Target, a WYL domain-containing protein from Cohnella: MSIEKCIGRIVDIIYQDSKGIITKRQINVYRIADGKVRAFDTAKQSFRSLSISGILAIQPVGRYVG

Starting antibody Fv, heavy and light variable domains: VH: QVHLQQSGAELMKPGASVKISCKATGYTLTNSALEWVKQRPGHGLEWLGEILAYEGSAHYNEKFKGKATFTTDTSSNTAYMQLSSLTSEDSAVYYCSRPGGILLMNYWGQGTSVTVSS VL: DIVMTQATPSIPVTPGESVSISCRSNKSYLNYDGNELIYWFLQRPGQSPRLLIFRASNRASGVPDRFSGSGSGTAFTLRISRVEAADVGIYFCLQIDENGDTFGAGTKLELK

Folding the sequences together gives this model.
């Protein structure tokens, strides 16, 4: 599954940042531009740019309420 | 409550530059994305682009690269858009807008009229 | 580049009747579960635009249920049942993709 197919949805990702640190993030993807994902990070309550290359895994969220 | 207050109307001469402001209240701009939209009679709404205030990164509609420049001042919780080399085609109402979670453009400023005259 | 076409620039209506406003895209753009990234806005005279419908068929908070969105692929419709005077204004569709946001030219709804 490509991150481009996730625009408008909430997904869980496994993300490696530029320092090599791997985290799990829940994000709402709203735009992809210039090799970056523009998303709302739900834990941080903030909009962030993420490198597409740093996204190691994607799992859809919101199929279940609860 | 989320509110976006834009600066007042501008009457400008061709070739000049103008900078309009969008002050956010009810939330911290640093954590926000902000979009800019142009409206001319007969041309509808045109998306100019967006800025992520946390990192200051902007993404522009290709049509408006070089015309519009977006900035933020997090200390005053205010976003700015500068229009350069004004022509009559830049005469329009300009809106700032903010998404609300998964809802794009859920909050809108009141609009700023820019009029370019000879 | 996405082009959003609202072929009808103006629709005269009588209060109490229903109306459909059409929007067509030259490019289909879907997320992983097939939902279209189509949005509808109303701009009443002298006001800023207001979000009505997101992702083709979902009403934004506070929008009456007489507004509904439908469609798929490249053809989308906003239906307004029992039109009221307050529904007068310009209706814009919007499509998002990975490059940005593209609005239609608008359809003006006006009373006869």
């Amino acid at each position: 599954m490509s991150i481009e197919k996730c625009i408008g949805r909430i997904v869980d990702i496994i993300y490696q940042d530029s320092k090599g640190i791997i985290t799990k993030r829940q994000i709402n993807v709203y735009r992809i531009a210039d090799g970056k994902v523009r998303a709302f990070d739900t834990a941080k309550q903030s909009f962030r740019s993420l490198s597409i290359s740093g996204i190691l895994a994607i799992q859809p969220v919101g199929r279940y309420v609860g | 409550q989320v509110h976006l207050q834009q600066s007042g109307a501008e009457l400008m001469k061709p070739g000049a530059s103008v900078k309009i402001s969008c002050k956010a209240t009810g939330y911290t701009l640093t954590n926000s994305a902000l979009e800019w939209v142009k409206q001319r009679p007969g041309h509808g709404l045109e998306w100019l682009g967006e800025i992520l205030a946390y990192e200051g990164s902007a993404h522009y509609n290709e049509k408006f690269k070089g015309k519009a420049t977006f900035t933020t001042d997090t200390s005053s919780n205010t976003a700015y858009m500068q229009l350069s080399s004004l022509t009559s085609e830049d005469s329009a109402v300009y809106y700032c807008s903010r998404p609300g979670g998964i809802l794009l453009m859920n909050y809108w400023g009141q609009g700023t009229s820019v009029t370019v005259s000879s | 580049d996405i082009v959003m076409t609202q072929a009808t620039p103006s629709i005269p209506v009588t209060p109490g009747e229903s109306v459909s406003i059409s929007c067509r895209s030259n490019k289909s753009y879907l997320n992983y579960d097939g939902n279209e990234l189509i949005y509808w806005f109303l701009q009443r005279p002298g006001q800023s635009p207001r979000l009505l419908i997101f992702r083709a068929s979902n009403r934004a908070s506070g929008v009456p249920d007489r507004f509904s969105g439908s469609g798929s692929g490249t053809a989308f419709t906003l239906r307004i049942s029992r039109v009221e005077a307050a529904d007068v204004g310009i209706y814009f569709c919007l499509q998002i993709d990975e490059n940005g946001d593209t609005f239609g030219a608008g359809t003006k709804l006006e009373l006869k």

The site spans the target's N-terminal helix and neighbouring strands. Initially, the heavy chain faces the target's Tyr30, Arg31, Arg38 and Ser46 to Ser49, while the light chain meets Met1 to Arg9, Arg31 and Ile32. Numbering is sequential along each chain, and binder residues are marked heavy or light. All structures and binding changes here are computed, not measured. Each step is compared with the working design, the best so far.

The first step mutates heavy glutamate 55 to isoleucine, serine 57 to aspartate and histidine 59 to tyrosine. Predicted binding is reduced. Originally, heavy Glu55 and Ser57 hydrogen-bond to the target's Ser49 and Arg38, and heavy His59 rests against its Ala33. Isoleucine cannot make side-chain hydrogen bonds, but the variant's placement is too uncertain to confirm a cause. The starting design stays.

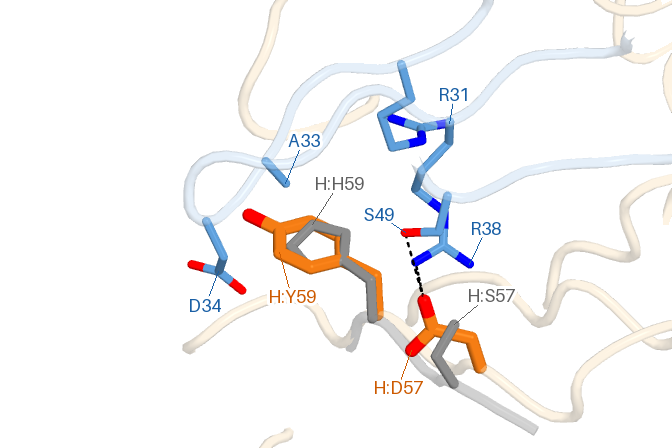
Heavy histidine 59 to tyrosine and serine 57 to aspartate near target Arg31, Ala33 and Arg38, with old side chains gray, new ones orange and the target blue. The close-ups each come from a single predicted structure, whose polar contacts are dashed; a bond that most other predictions lack is treated as absent in the text.

Next, heavy glutamate 50 to glutamine joins light tyrosine 32 to phenylalanine and glycine 100 to asparagine. The modelled interaction gets weaker. Heavy Glu50 forms salt bridges with the target's Arg31 and Arg38, which neutral glutamine cannot retain. Light Tyr32 lies against the target's N-terminal residues, and light Gly100 only grazes Arg31. Lost charge pairing is a plausible cost, though no reliable pose emerges.

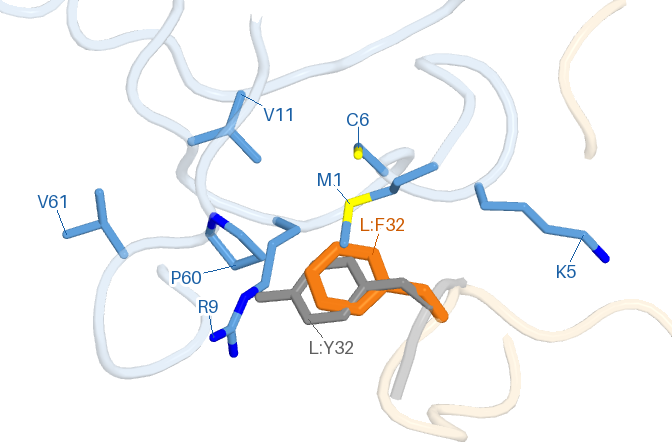
Light tyrosine 32 to phenylalanine beside target Met1, Lys5, Arg9 and Pro60.

With heavy leucine 52 to isoleucine and light asparagine 99 to valine, predicted binding is improved. In CDR-H2, heavy Ile52 keeps leucine's contacts with the target's Arg38 and Arg48 and exchanges Ser49 for Phe47. Branching nearer the backbone may suit that aromatic neighbour. Light residue 99 remains marginal, and heavy Glu35 loses a salt bridge to the target's Arg31. Neither mutation is isolated, and both enter the working design.

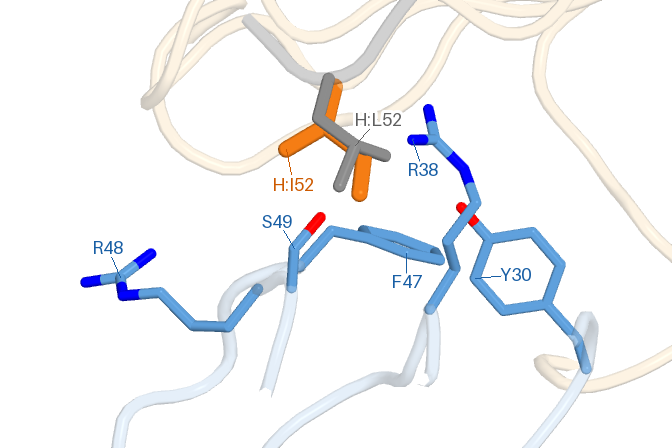
Heavy leucine 52 to isoleucine among target Arg38, Phe47, Arg48 and Ser49.

The following step takes heavy serine 32 to alanine, heavy isoleucine 52 to leucine and light aspartate 101 to asparagine. The modelled interface deteriorates sharply. Heavy Ser32 has little contact, whereas light Asp101 forms a salt bridge with the target's Arg31. Removing that charge while undoing the isoleucine could explain the loss, but the variant cannot be placed with confidence.

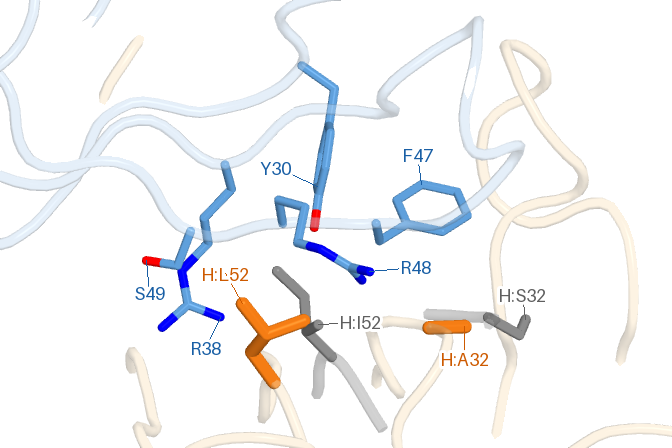
Heavy isoleucine 52 to leucine and serine 32 to alanine near target Arg38 and Phe47.

Mutating heavy isoleucine 102 to leucine, light asparagine 35 to glycine and light leucine 37 to phenylalanine is predicted to be very harmful. Beforehand, heavy Ile102 and light Leu37 sit against the target's Asn28 and Ile7 respectively, and light Asn35 skims Arg9. The new hydrophobic shapes may fit poorly, although there is no trustworthy pose to show it.

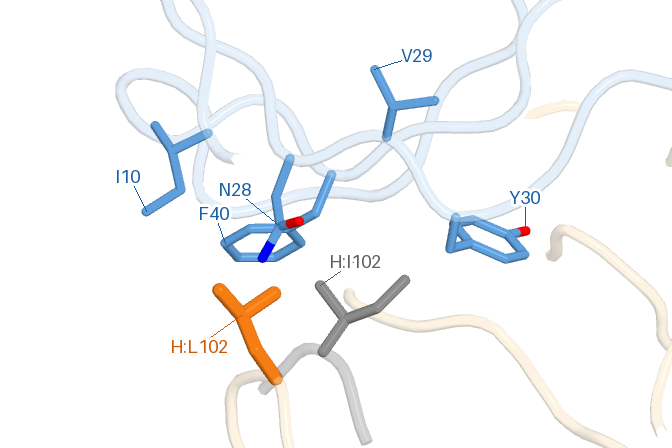
Heavy isoleucine 102 to leucine, overlaid on the earlier design's pose, near target Ile10, Asn28 and Tyr30.

Heavy tyrosine 54 to phenylalanine comes with heavy serine 57 to threonine and light aspartate 97 to asparagine. Predicted binding is reduced. Heavy Phe54 still lies on the target's Arg48, so that contact needs no hydroxyl. However, heavy Thr57 loses serine's hydrogen bonds to Arg38, and light Asn97 loses a backbone hydrogen bond to Arg31. Looser attachment to these two target arginines is a likely explanation.

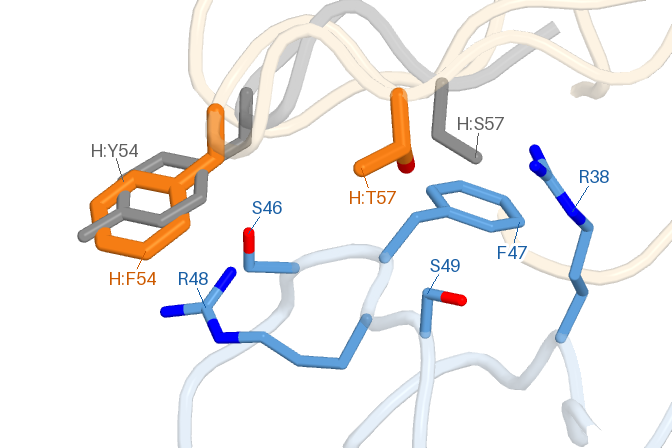
Heavy tyrosine 54 to phenylalanine and serine 57 to threonine beside target Arg38, Arg48 and Ser49.

When heavy asparagine 31 goes to serine, tyrosine 54 to proline and alanine 58 to glutamine, the modelled interaction gets weaker. Heavy Asn31 and Tyr54 normally cover the target's Ser46 and Arg48, while heavy Ala58 hardly reaches Arg38. Proline removes the aromatic face and could distort CDR-H2, but the new geometry is uncertain.

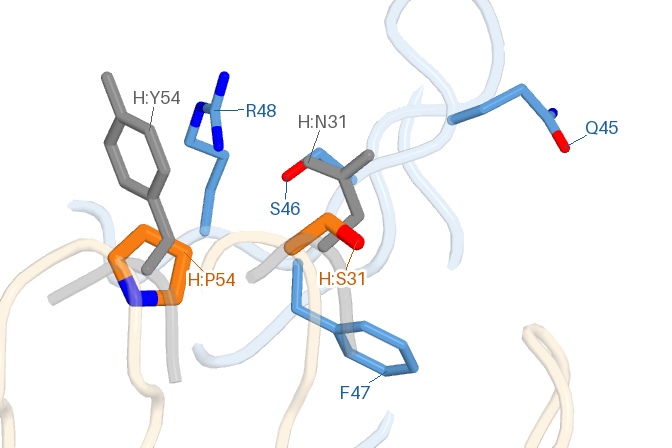
Heavy asparagine 31 to serine and tyrosine 54 to proline near target Ser46, Phe47 and Arg48.

Heavy isoleucine 52 to histidine, paired with light glutamate 98 to glutamine, is predicted to be harmful. Heavy His52 gains a hydrogen bond to the backbone of the target's Arg48 but loses Phe47. Light Gln98 gives up close contact with the target's Ile7 and Ile32, including a backbone hydrogen bond. The new polar contact apparently fails to repay these losses.

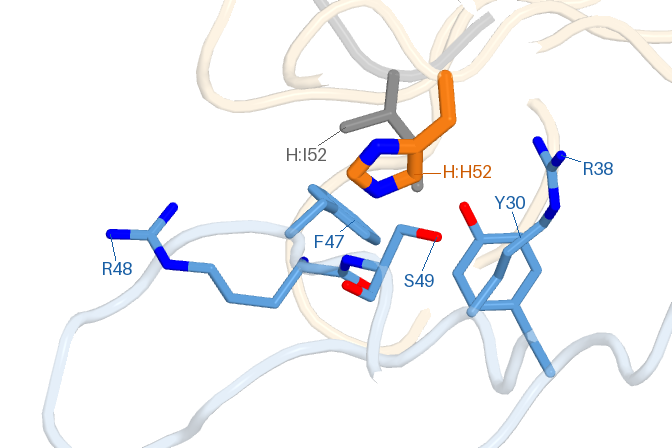
Heavy isoleucine 52 to histidine among target Arg38, Phe47, Arg48 and Ser49.

Another step changes heavy glutamate 55 to aspartate, light aspartate 33 to glycine and light glutamate 98 to serine. The modelled interface improves greatly. Heavy Asp55 loses the hydrogen bonds to the target's Ser49, and light Gly33 loses the salt bridge to Arg9. Light Ser98 keeps its contact with the target's Ile7 and its backbone hydrogen bond with Ile32. The contacts do not explain the gain, though a small neutral residue may be easier to bury beside these isoleucines than glutamate. All three mutations are carried forward.

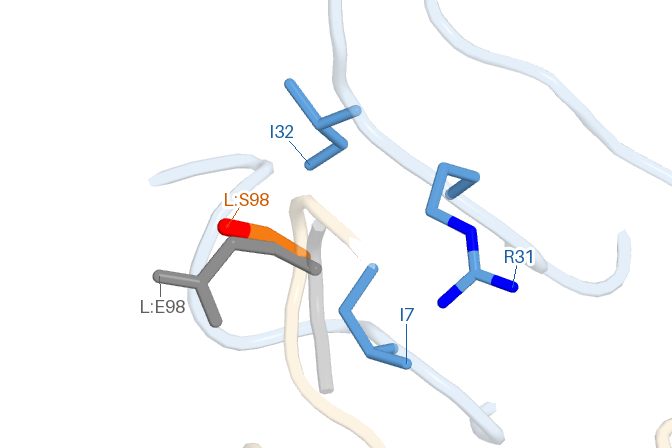
Light glutamate 98 to serine beside target Ile7, Arg31 and Ile32.

Heavy glycine 101 to proline, made alone, is predicted to be helpful. Glycine has no stable contact in the working design, but proline packs against the target's Phe40 and its backbone hydrogen-bonds to Asn28. Heavy Ala33 also gains contact with the target's Tyr30, and heavy Glu35 recovers its salt bridge to Arg31. The ring probably stiffens CDR-H3 while adding nonpolar surface. Proline joins the working design.

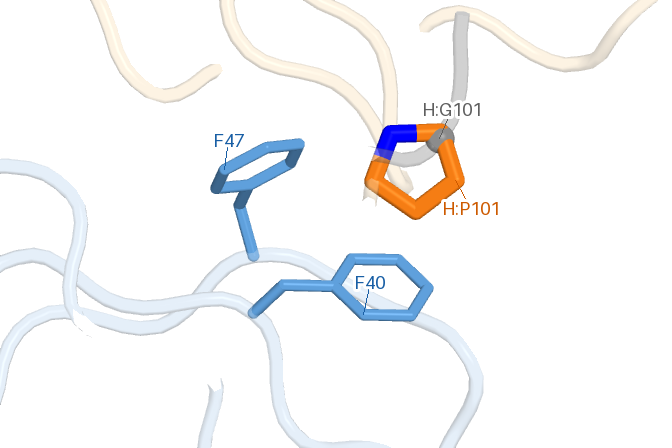
Heavy glycine 101 to proline near target Phe40 and Phe47.

After light tyrosine 32 to glycine and valine 99 to serine, predicted binding is much reduced. Light Tyr32 covers the target's Met1, Lys5 and Pro60 and makes a backbone hydrogen bond with Lys5. Glycine leaves only glancing contacts, and several heavy-chain contacts with the target's Tyr30 also disappear. Since light residue 99 is peripheral either way, the missing ring is the likelier cause.

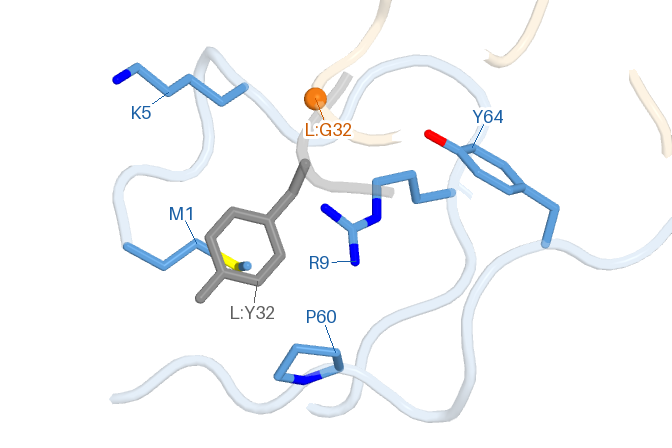
Light tyrosine 32 to glycine beside target Met1, Lys5 and Pro60.

Heavy serine 57 to asparagine with light aspartate 97 to leucine makes the modelled interaction much weaker. Heavy Asn57 preserves the hydrogen bonds to the target's Arg38 and adds contact with Ser49. Light Leu97 loses the backbone hydrogen bond to Arg31, as asparagine did, and heavy-chain contacts with Tyr30 fall away. Aspartate may hold CDR-L3 in a suitable shape, though its role is not isolated.

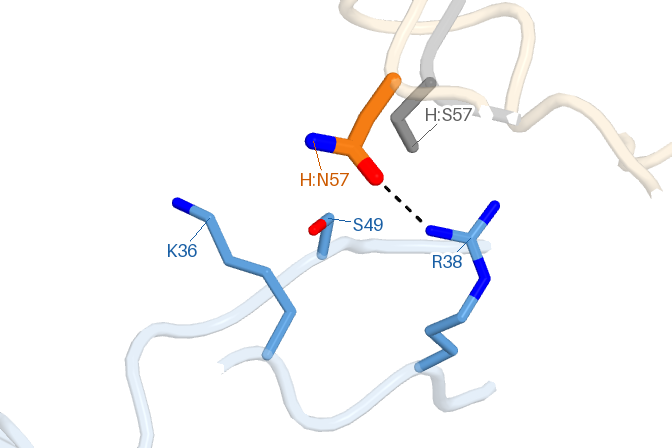
Heavy serine 57 to asparagine near target Lys36, Arg38 and Ser49.

In CDR-L1, light asparagine 31 to glycine and asparagine 35 to threonine are together predicted to be harmful. Light Gly31 loses asparagine's hydrogen bond to the target's Ile7 backbone and its packing on Arg9, while light Thr35 leaves Tyr64. Light Tyr29 also loses its hydrogen bond to Ile7, suggesting that the loop's contacts support one another.

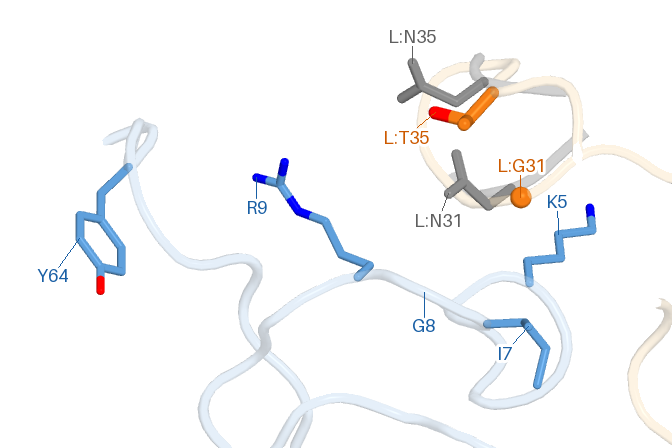
Light asparagine 31 to glycine and asparagine 35 to threonine near target Ile7, Arg9 and Tyr64.

With heavy serine 32 to leucine, serine 57 to asparagine and proline 99 to threonine, the modelled interface deteriorates markedly. Heavy Leu32 gains packing on the target's Phe40 and Phe47, heavy Asn57 still bonds to Arg38, and heavy Thr99 still meets Tyr30. Elsewhere, heavy Asn31 loses its hydrogen bond to the target's Ser46, and packing on Arg31 and Ile32 thins. These shifts do not clearly account for so large a decline.

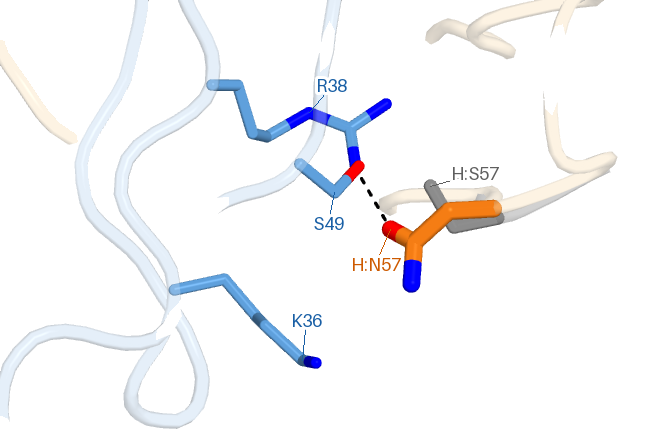
Heavy serine 57 to asparagine with target Lys36, Arg38 and Ser49.

Heavy proline 101 to tyrosine accompanies light serine 98 to methionine and valine 99 to tyrosine. Predicted binding is strongly reduced. Larger side chains replace heavy Pro101 at the target's Phe40, light Ser98 at Ile7 and Ile32, and the lightly engaged valine. Crowding is plausible, but the model finds no dependable arrangement.

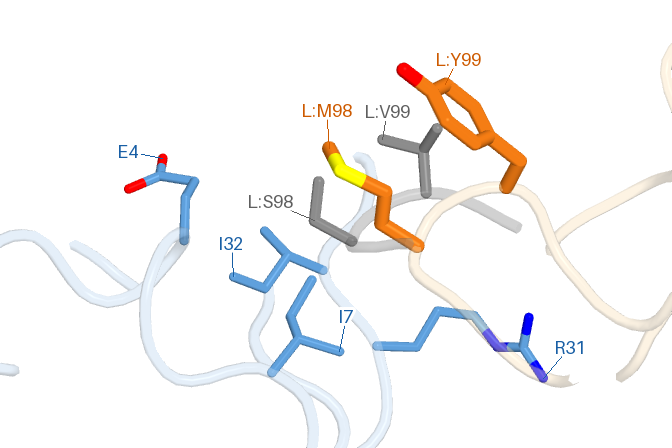
Light serine 98 to methionine and valine 99 to tyrosine near target Ile7, Arg31 and Ile32.

Combining light asparagine 31 to glycine with isoleucine 96 to glycine makes the modelled interaction far weaker. The hydrogen bond from light residue 31 to the target's Ile7 again disappears. Light Ile96 only brushes the target, yet heavy Glu35, Pro99 and Leu103 all lose contact with Tyr30. The isoleucine may therefore support the neighbouring loops.

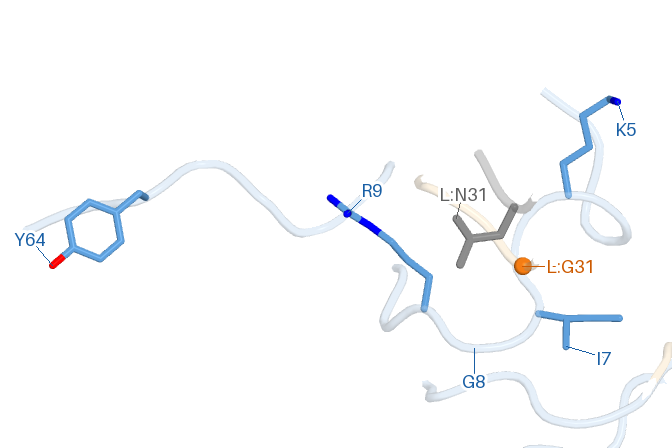
Light asparagine 31 to glycine beside target Lys5, Ile7 and Arg9.

The best design is the one reached with heavy glycine 101 to proline. It also carries heavy Ile52 and Asp55 and light Gly33, Ser98 and Val99. Its interface is modelled with confidence, and its predicted binding is greatly improved over the start.

Final sequences: VH: QVHLQQSGAELMKPGASVKISCKATGYTLTNSALEWVKQRPGHGLEWLGEIIAYDGSAHYNEKFKGKATFTTDTSSNTAYMQLSSLTSEDSAVYYCSRPGPILLMNYWGQGTSVTVSS VL: DIVMTQATPSIPVTPGESVSISCRSNKSYLNYGGNELIYWFLQRPGQSPRLLIFRASNRASGVPDRFSGSGSGTAFTLRISRVEAADVGIYFCLQIDSVGDTFGAGTKLELK

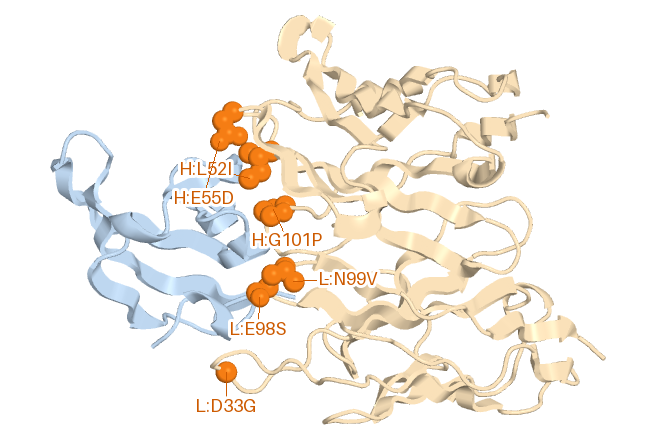
The whole final complex, with the target pale blue, the binder pale orange and side chains that differ from the start as orange spheres.

The predictions favor acidic side chains at heavy 35, heavy 50 and light 101, facing the target's Arg31 and, for heavy 50, Arg38. They also favor keeping heavy Ser57 and light Asp97 for hydrogen bonds to those arginines. Around the target's Tyr30, Phe40 and Phe47, they favor compact nonpolar residues: heavy Ala33, Ile52, Pro99 and Pro101. An aromatic ring at heavy 54 covers the target's Arg48. The target's N-terminal region suits light Tyr32, the hydrogen-bonding amide of light Asn31 and a small serine at light 98.

Only heavy Pro101 is tested alone, so the other preferences remain inferences. The predictions argue against neutralizing the central acids, adding bulk to CDR-L3, or cutting light 31, 32 or 96 down to glycine. The peripheral salt bridge to the target's Arg9 appears dispensable, and extra contacts alone do not ensure stronger predicted binding.